The target was a conserved protein from Tepidicaulis, or possibly one domain of it, and the binder was a nanobody (VHH).

Target sequence: MPSPIPVMAARWKEAWESLDPDRIADLYAPDAKHKSSVVARLAPEAKDNTLNGREEIRAYAKKVAGNISSFRADIIGVVTEGNKAAVEYWRVRNGEKAQRARVLELIEWEGEYLTDVRVYHE

Starting nanobody sequence: QVKLEESGGGLVQAGGSLRLSCAASGSTSSIYVMGWFRQAPGKEREFVADISSFNGYTYYADSVKGRFTIYRDNYKNTVYLQMNSLKPEDTAVYYCNAKDYLYLKKYWGQGTQVTVSS

Backbone model:
């Protein structure tokens, strides 16, 4: 059971667990960045594993949704400072809890929009 | 605790309209999304629409886009679902849902029946 979390972390979790590319993209500011090693796998043309802008993130989210049947981010803990949070969670794909991965996700926001997201895998 | 009270269901002919209401009471300050799901007999509960209390964005299931509109009362923690051009396939119990960001809890109403006759 995690400590109380900021609303932006809850919105991030809900949007990604929906696997709806439009819900996911709408979280991000128009010029937001999203960096992850999974970007390299699904969008190999992306420089430095980084998606630049809401529309690249939308296209990436469509690819993620097409490659898995479900996504859960089971939160282990959250550390928050101002408009930034580090979210540690178990990533569970396709209900396969035995194959879960531990992930740390750094999220930053301004107002209602994520501006920078960096994902680190064990 | 959050309590959700639905109203507005009923019997309507195909092509008609209904408006559902859901009022949230209790500890509502951390509710960030409210919306509607529905369940037809013998089927799983399915998403219909929701609206963010945070930024007002709305999302709809494909089956209801263009026919249903979700909106909220800025002052009363109430969401509405305007259902137009109703079809027999829309017949279901409609459940209000609210999501709390502090502890990631979900709350459900008891449901309101919508029946669309041919």
């Amino acid at each position: 059971m995690p400590s109380p979390i900021p609303v932006m972390a809850a919105r991030w979790k809900e949007a990604w667990e929906s696997l709806d590319p439009d819900r996911i993209a709408d979280l991000y500011a128009p010029d937001a960045k999203h960096k992850s090693s999974v970007v390299a796998r699904l969008a190999p043309e992306a420089k430095d594993n980084t998606l630049n802008g809401r529309e690249e993130i939308r296209a990436y989210a469509k690819k993620v949704a097409g490659n898995i049947s479900s996504f859960r981010a089971d939160i282990i803990g959250v550390v928050t400072e101002g408009n930034k949070a580090a979210v540690e969670y178990w990533r569970v794909r396709n209900g396969e809890k035995a194959q879960r991965a531990r992930v740390l996700e750094l999220i930053e926001w301004e107002g209602e929009y994520l501006t920078d997201v960096r994902v680190y895998h064990e | 605790q959050v309590k959700l009270e639905e109203s507005g269901g009923g019997l309507v002919q195909a092509g008609g309209s209904l408006r559902l209401s859901c009022a949230a009471s209790g500890s509502t300050s951390s509710i960030y999304v409210m919306g509607w799901f529905r369940q037809a007999p013998g089927k799983e509960r399915e998403f219909v629409a929701d609206i963010s209390s945070f930024n007002g964005y709305t999302y709809y299931a494909d089956s209801v886009k263009g026919r249903f509109t979700i909106y909220r009362d800025n002052y009363k923690n109430t969401v509405y679902l305007q259902m137009n051009s109703l079809k027999p396939e829309d017949t279901a119990v409609y459940y209000c849902n609210a999501k709390d960001y502090l502890y990631l809890k979900k709350y459900w109403g008891q449901g309101t029946q919508v029946t669309v006759s041919s």

The site on the target comprised an N-terminal loop (P2 to P6), a helical face (V7, A10, R11, K13 and E14) and a charged helical patch (D22, R23 and D26), together with loop residues D20 and E112 and strand residue I75. All structures and outcomes described here came from a structural model and, although plausible, remain untested predictions. Each variant was made from the parent sequence, meaning the best design up to that point.

The first variant combined Y32F in CDR1 with K99I in CDR3, and its predicted effect was strongly negative. Binder Y32 had rested against target V7, A10 and R11, while binder K99 formed a salt bridge with target E14. Without the hydroxyl and the positive charge, the nanobody could not be placed reliably. Either loss might have been responsible, and neither substitution was kept.

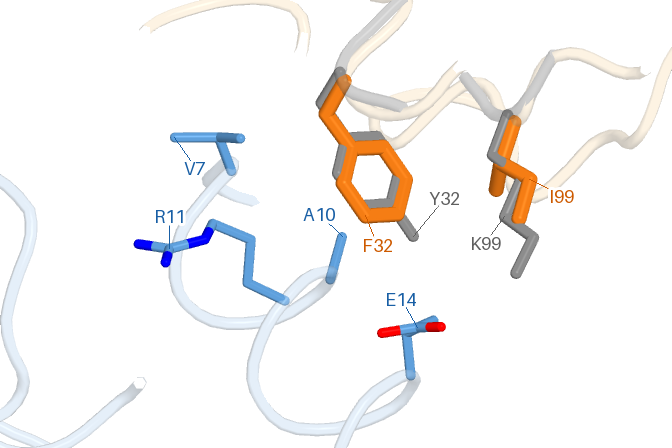
Y32F and K99I are overlaid on the parent pose near target V7, A10, R11 and E14, with old side chains gray, new ones orange and target residues blue. These views use one predicted model apiece and draw its polar contacts as dashes; the text follows the consensus of the predictions, so the two can differ.

The CDR2 substitution Y57R was expected to help. The tyrosine had lain against target D26 and hydrogen-bonded to target Y113. Arginine preserved both interactions and added a salt bridge with D26, so the gain probably came from pairing a long, positive side chain with that carboxylate. This variant became the parent sequence.

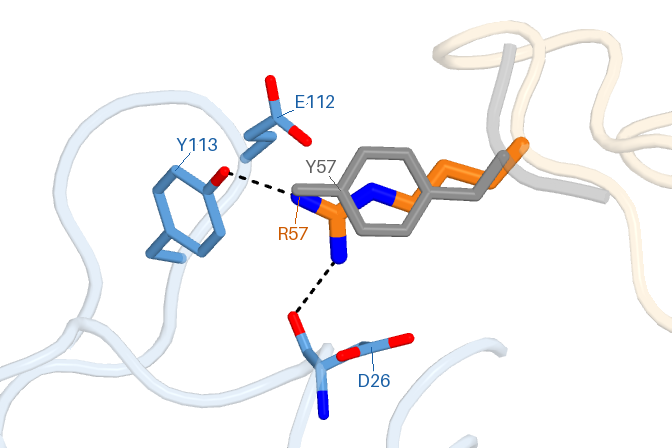
Y57R is shown with target D26, E112 and Y113.

For V33L in CDR1 together with F54I in CDR2, the predicted effect was positive. Valine had made no consistent contact, whereas the longer leucine reached target E14. Isoleucine kept only target V7 from the phenylalanine's contacts with V7, M8, R11 and E112, and binder R57 lost its hydrogen bond to target Y113. The new packing may have outweighed these losses, but the substitutions were not tested separately. Both were carried forward.

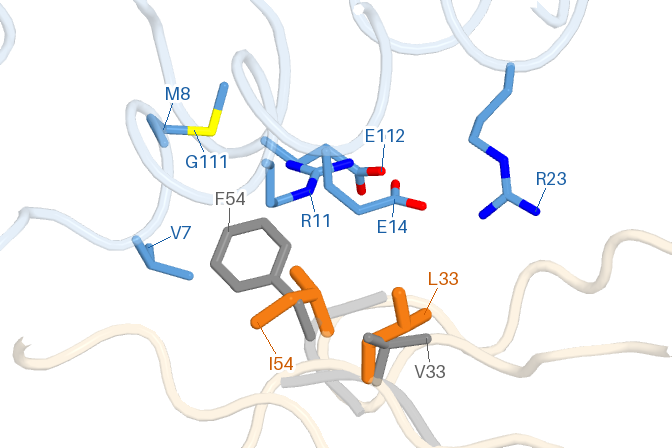
V33L and F54I are shown with target V7, M8, R11, E14 and E112.

Pairing T28I in CDR1 with L102A in CDR3 was expected to make little difference. Neither residue at binder position 28 engaged the target steadily. Binder L102 had shared a backbone hydrogen bond with target I5 in the starting design, but now only grazed P4 and I5. The bond returned with alanine, without evident benefit, and the parent sequence was retained.

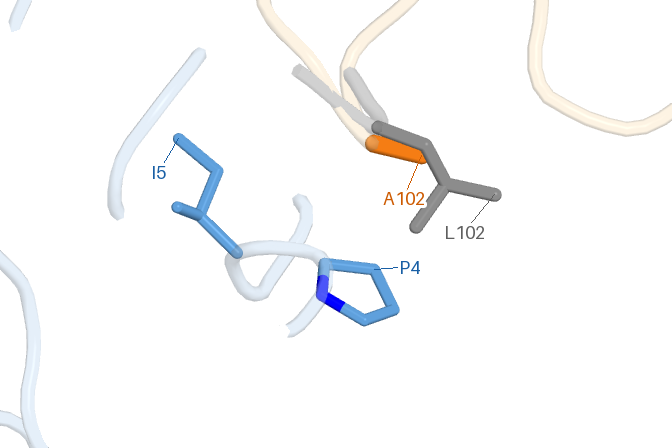
L102A is shown beside target P4 and I5.

On its own, L102A had a neutral predicted effect. The backbone hydrogen bond to target I5 again replaced the glancing contacts, which suggested that the leucine side chain had contributed little. The substitution was not adopted from this variant.

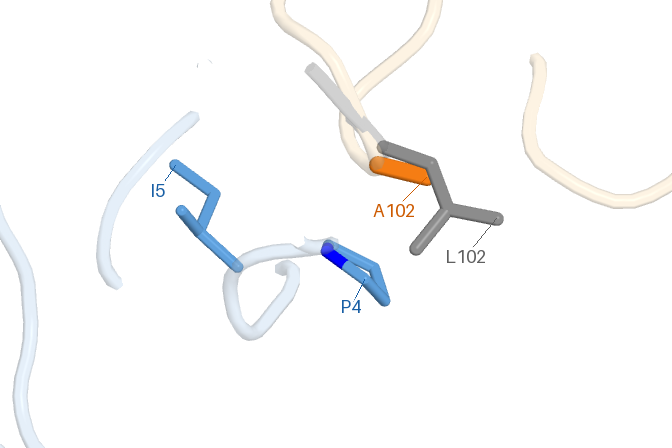
The single substitution L102A is shown with target P4 and I5.

The CDR2 pair I54Y and R57Y was expected to hurt. Binder Y54 extended its packing from target V7 to R11 and E112, and binder K99 gained packing against target E14. Binder Y57 recovered the hydrogen bond to target Y113 but gave up the salt bridge with D26. That charge pair was plausibly worth more than the added contacts, and the variant was discarded.

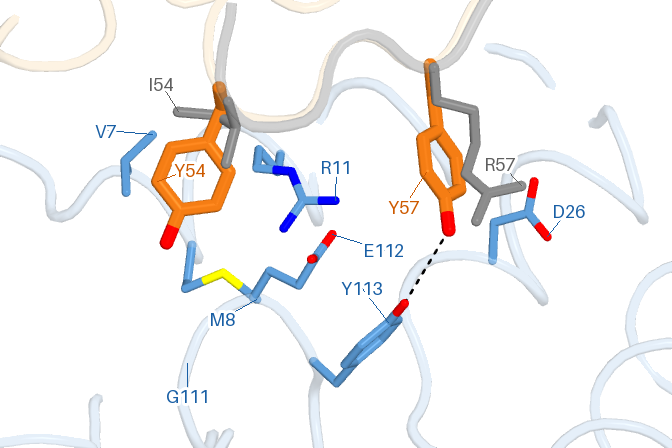
I54Y and R57Y are shown with target V7, R11, D26, E112 and Y113.

The predicted effect of D50Y in CDR2 was strongly negative. The aspartate had formed a salt bridge with target R23, despite lying near the like charge of target E14. Tyrosine removed the charge and added a bulky ring, and no dependable binding arrangement emerged. A lost salt bridge, crowding or both could explain this, and D50 stayed.

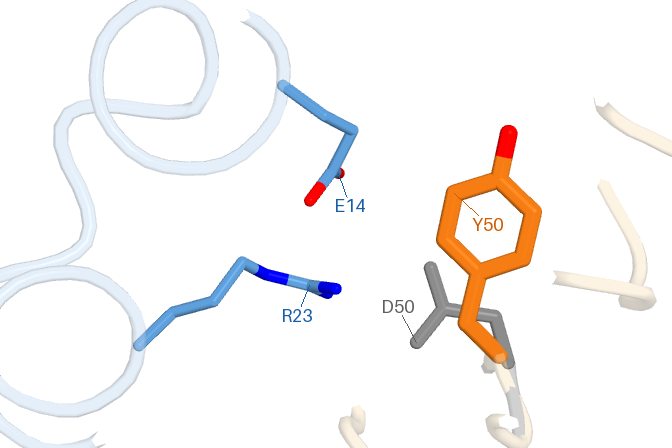
D50Y is overlaid on the parent pose near target E14 and R23.

Y32D in CDR1 with Y59P in CDR2 was expected to hurt severely. Binder Y32 had covered target V7, A10 and R11, while binder Y59 lay against target R23 and D26 and hydrogen-bonded to D26. The variant had no convincing placement and was dropped. Aspartate offers little nonpolar surface and proline can distort a backbone, so either could have done the damage.

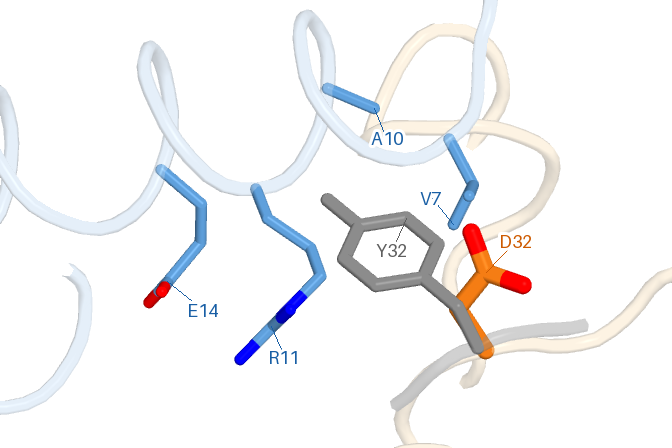
Y32D is overlaid on the parent pose near target V7, A10, R11 and E14.

When D100E was combined with L102A in CDR3, the predicted effect was positive. Alanine once more made the backbone hydrogen bond to target I5, while neither acidic residue at binder position 100 held a steady contact. Since L102A alone had been neutral, D100E appeared to matter, by itself or in combination, although the contacts did not show why. Both substitutions entered the parent sequence.

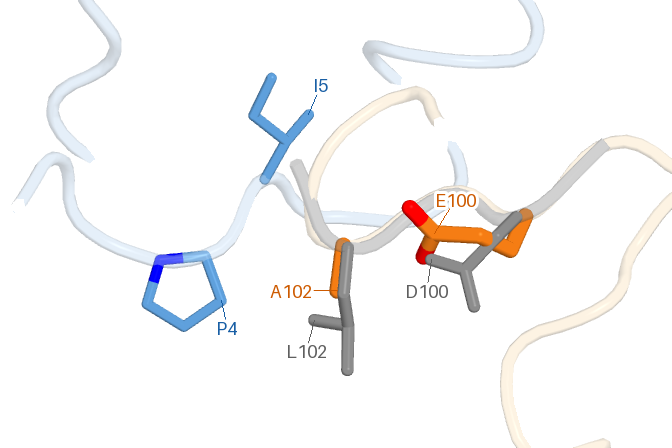
D100E and L102A are shown with target P4 and I5.

A variant carrying D50L and Y59E in CDR2 had a large negative predicted effect. Both original residues had engaged target R23, and Y59 had also hydrogen-bonded to target D26. Leucine cannot form a salt bridge, and glutamate would bring a negative charge toward D26. The model found no reliable complex, and the pair was rejected.

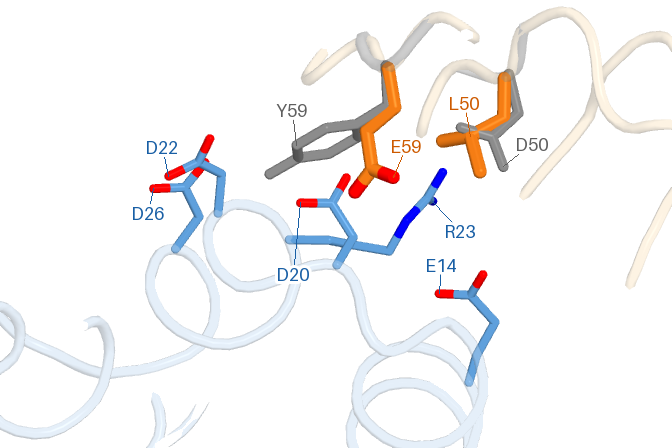
D50L and Y59E are overlaid on the parent pose near target E14, D22, R23 and D26.

Together, Y32A and Y59V were expected to hurt greatly. The small replacements probably could not reproduce the packing of binder Y32 on target V7, A10 and R11, or of binder Y59 on target R23, and valine had no hydroxyl to offer D26. The nanobody's position became uncertain, and both tyrosines were retained.

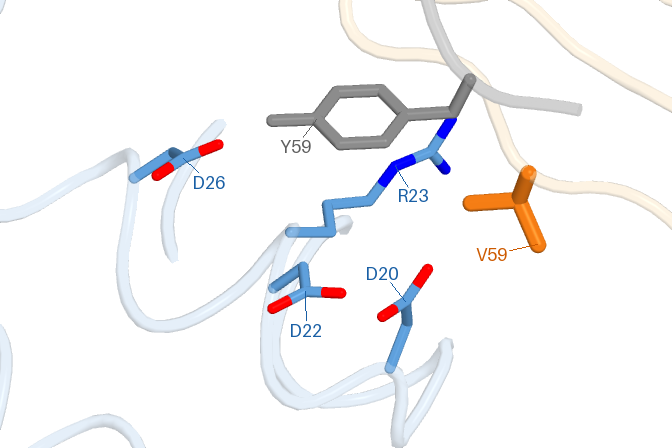
Y59V is shown with target D20, D22, R23 and D26.

The substitutions L33V and R57Y restored two starting residues, and their predicted effect was negative. Valine no longer reached target E14, and tyrosine exchanged the salt bridge with target D26 for a hydrogen bond to Y113. Binder I54 gained contact with target R11, apparently without compensating. The result agreed with the earlier gains at these positions, and the parent sequence stood.

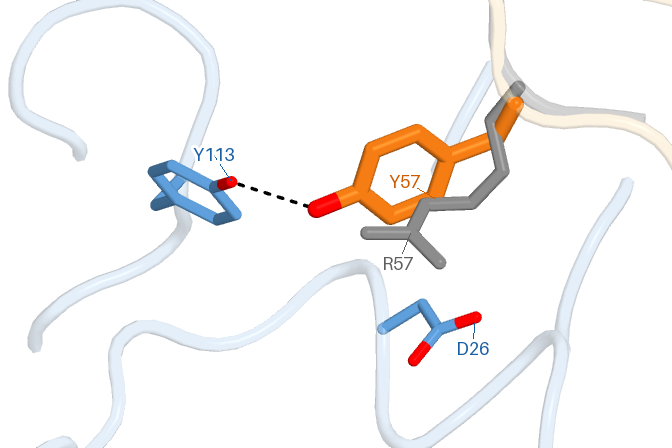
R57Y is shown with target D26 and Y113.

Y59E alone was expected to hurt badly. The tyrosine had leaned on target R23 and hydrogen-bonded to target D26, and with glutamate the nanobody could not be positioned with confidence. Loss of the ring and repulsion from target D20, D22 and D26 were both plausible causes. This discarded variant showed that a change at binder position 59 was enough to disrupt the modelled interface.

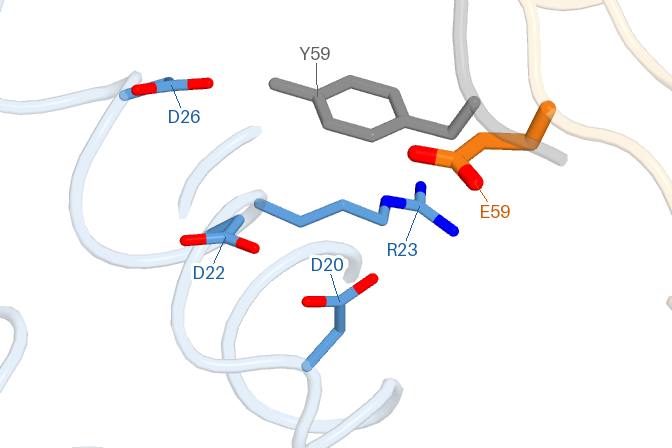
Y59E is shown with target D20, D22, R23 and D26.

In CDR3, A102G with Y103F had an essentially neutral predicted effect. Glycine kept the backbone hydrogen bond to target I5, phenylalanine still lay against target P4, and binder Y101 gained contact with target P6. Neither the alanine methyl nor the tyrosine hydroxyl seemed necessary, but the parent sequence was left unchanged.

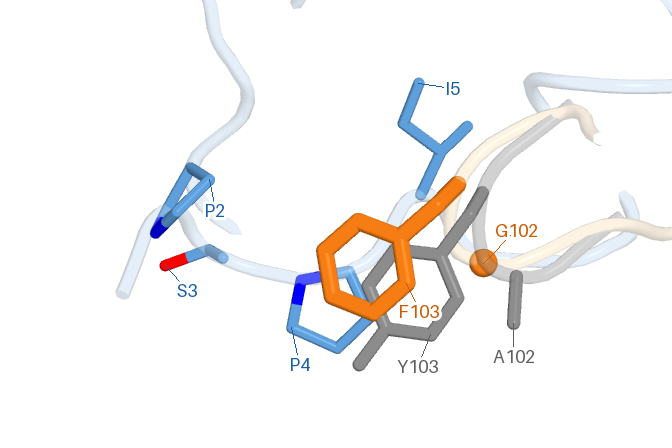
A102G and Y103F are shown with target P2, S3, P4 and I5.

A102K was expected neither to help nor to hurt. Lysine preserved the backbone bond to target I5 and added packing against P4, while binder Y101 again touched target P6. Such tolerance of size and charge was consistent with a position that acted through its main chain. Alanine was kept.

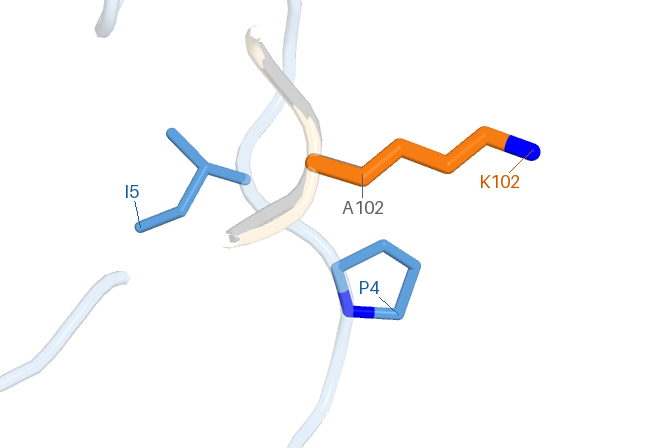
A102K is shown with target P4 and I5.

For Y101L in CDR3, the predicted effect was strongly negative. Leucine still contacted target V7, as tyrosine had, but binder Y32 lost its packing against target V7 and R11, and binder N55 lost its packing against target E112. Binder R57 came near the like charge of target R11, although it regained its bond to Y113, and binder K99 added packing against target E14. The aromatic ring may therefore have organized the surrounding interface, and Y101 remained.

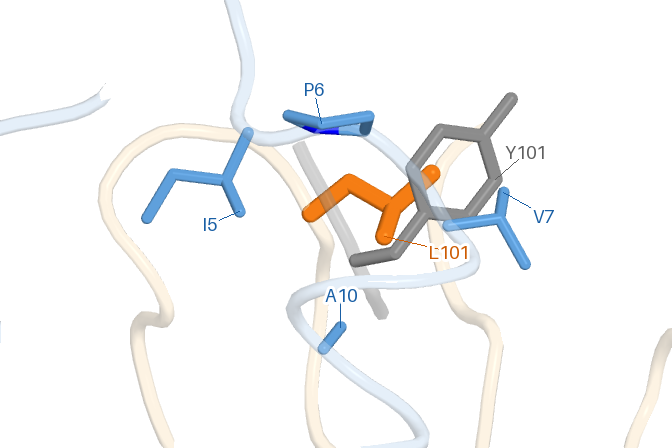
Y101L is shown with target I5, P6, V7 and A10.

The CDR2 substitution D50E was expected to hurt. Glutamate kept the salt bridge with target R23 and stayed near target E14, while binder Y32 gained a hydrogen bond to the backbone of target A10 and binder K99 packed against E14. These contacts did not account for the decline, though the longer side chain may have fitted less comfortably between the target's charges. Aspartate was retained.

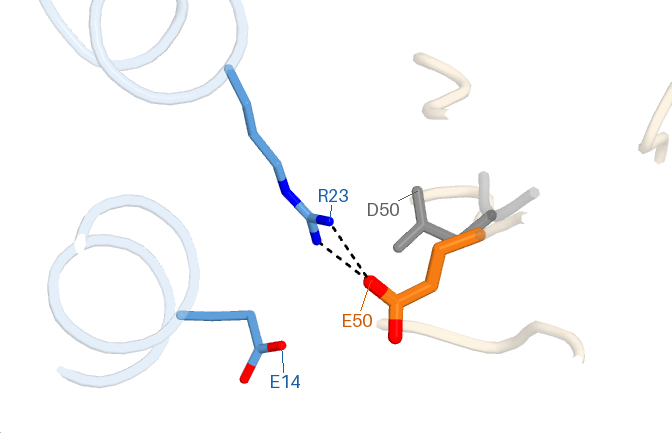
D50E is shown with target E14 and R23.

The best design overall carried V33L, F54I, Y57R, D100E and L102A. Their combined predicted effect relative to the start was strongly positive, and the interface was modelled with confidence.

Final nanobody sequence: QVKLEESGGGLVQAGGSLRLSCAASGSTSSIYLMGWFRQAPGKEREFVADISSINGRTYYADSVKGRFTIYRDNYKNTVYLQMNSLKPEDTAVYYCNAKEYAYLKKYWGQGTQVTVSS

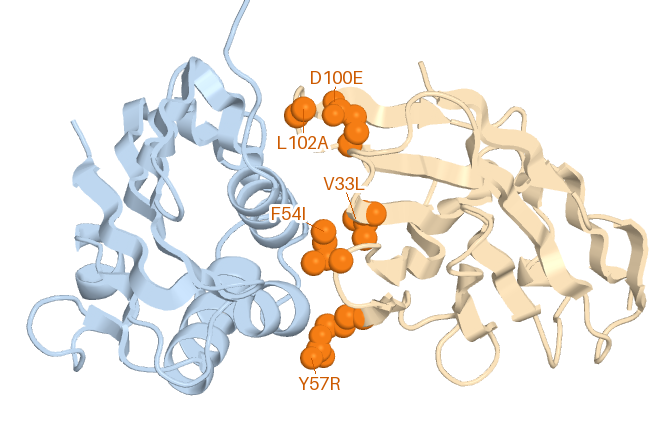
The whole final complex is shown with the target pale blue, the binder pale orange and the side chains that differ from the start as orange spheres.

At the target's charged patch, the predictions favored a short acidic residue at binder position 50 to pair with R23, arginine at 57 to pair with D26, and tyrosine at 59 to engage both. Along the helical face they favored the aromatic binder Y101 against target V7. They also supported binder Y32 over target V7, A10 and R11, and binder L33 and K99 at target E14, although these three were changed only alongside other residues, as were the retained I54 and E100.

At the target's N-terminal loop, binder position 102 bonded to I5 through its backbone and accepted varied side chains, while either tyrosine or phenylalanine at 103 covered P4. Binder N55 contacted target E112, and binder L104 contacted target I5, A10 and K13, but neither was varied. The predictions argued against enlarging or neutralizing binder D50, replacing its tyrosines at 32, 59 and 101, or giving up the charge at 57, and additional contacts alone were no assurance of a better design.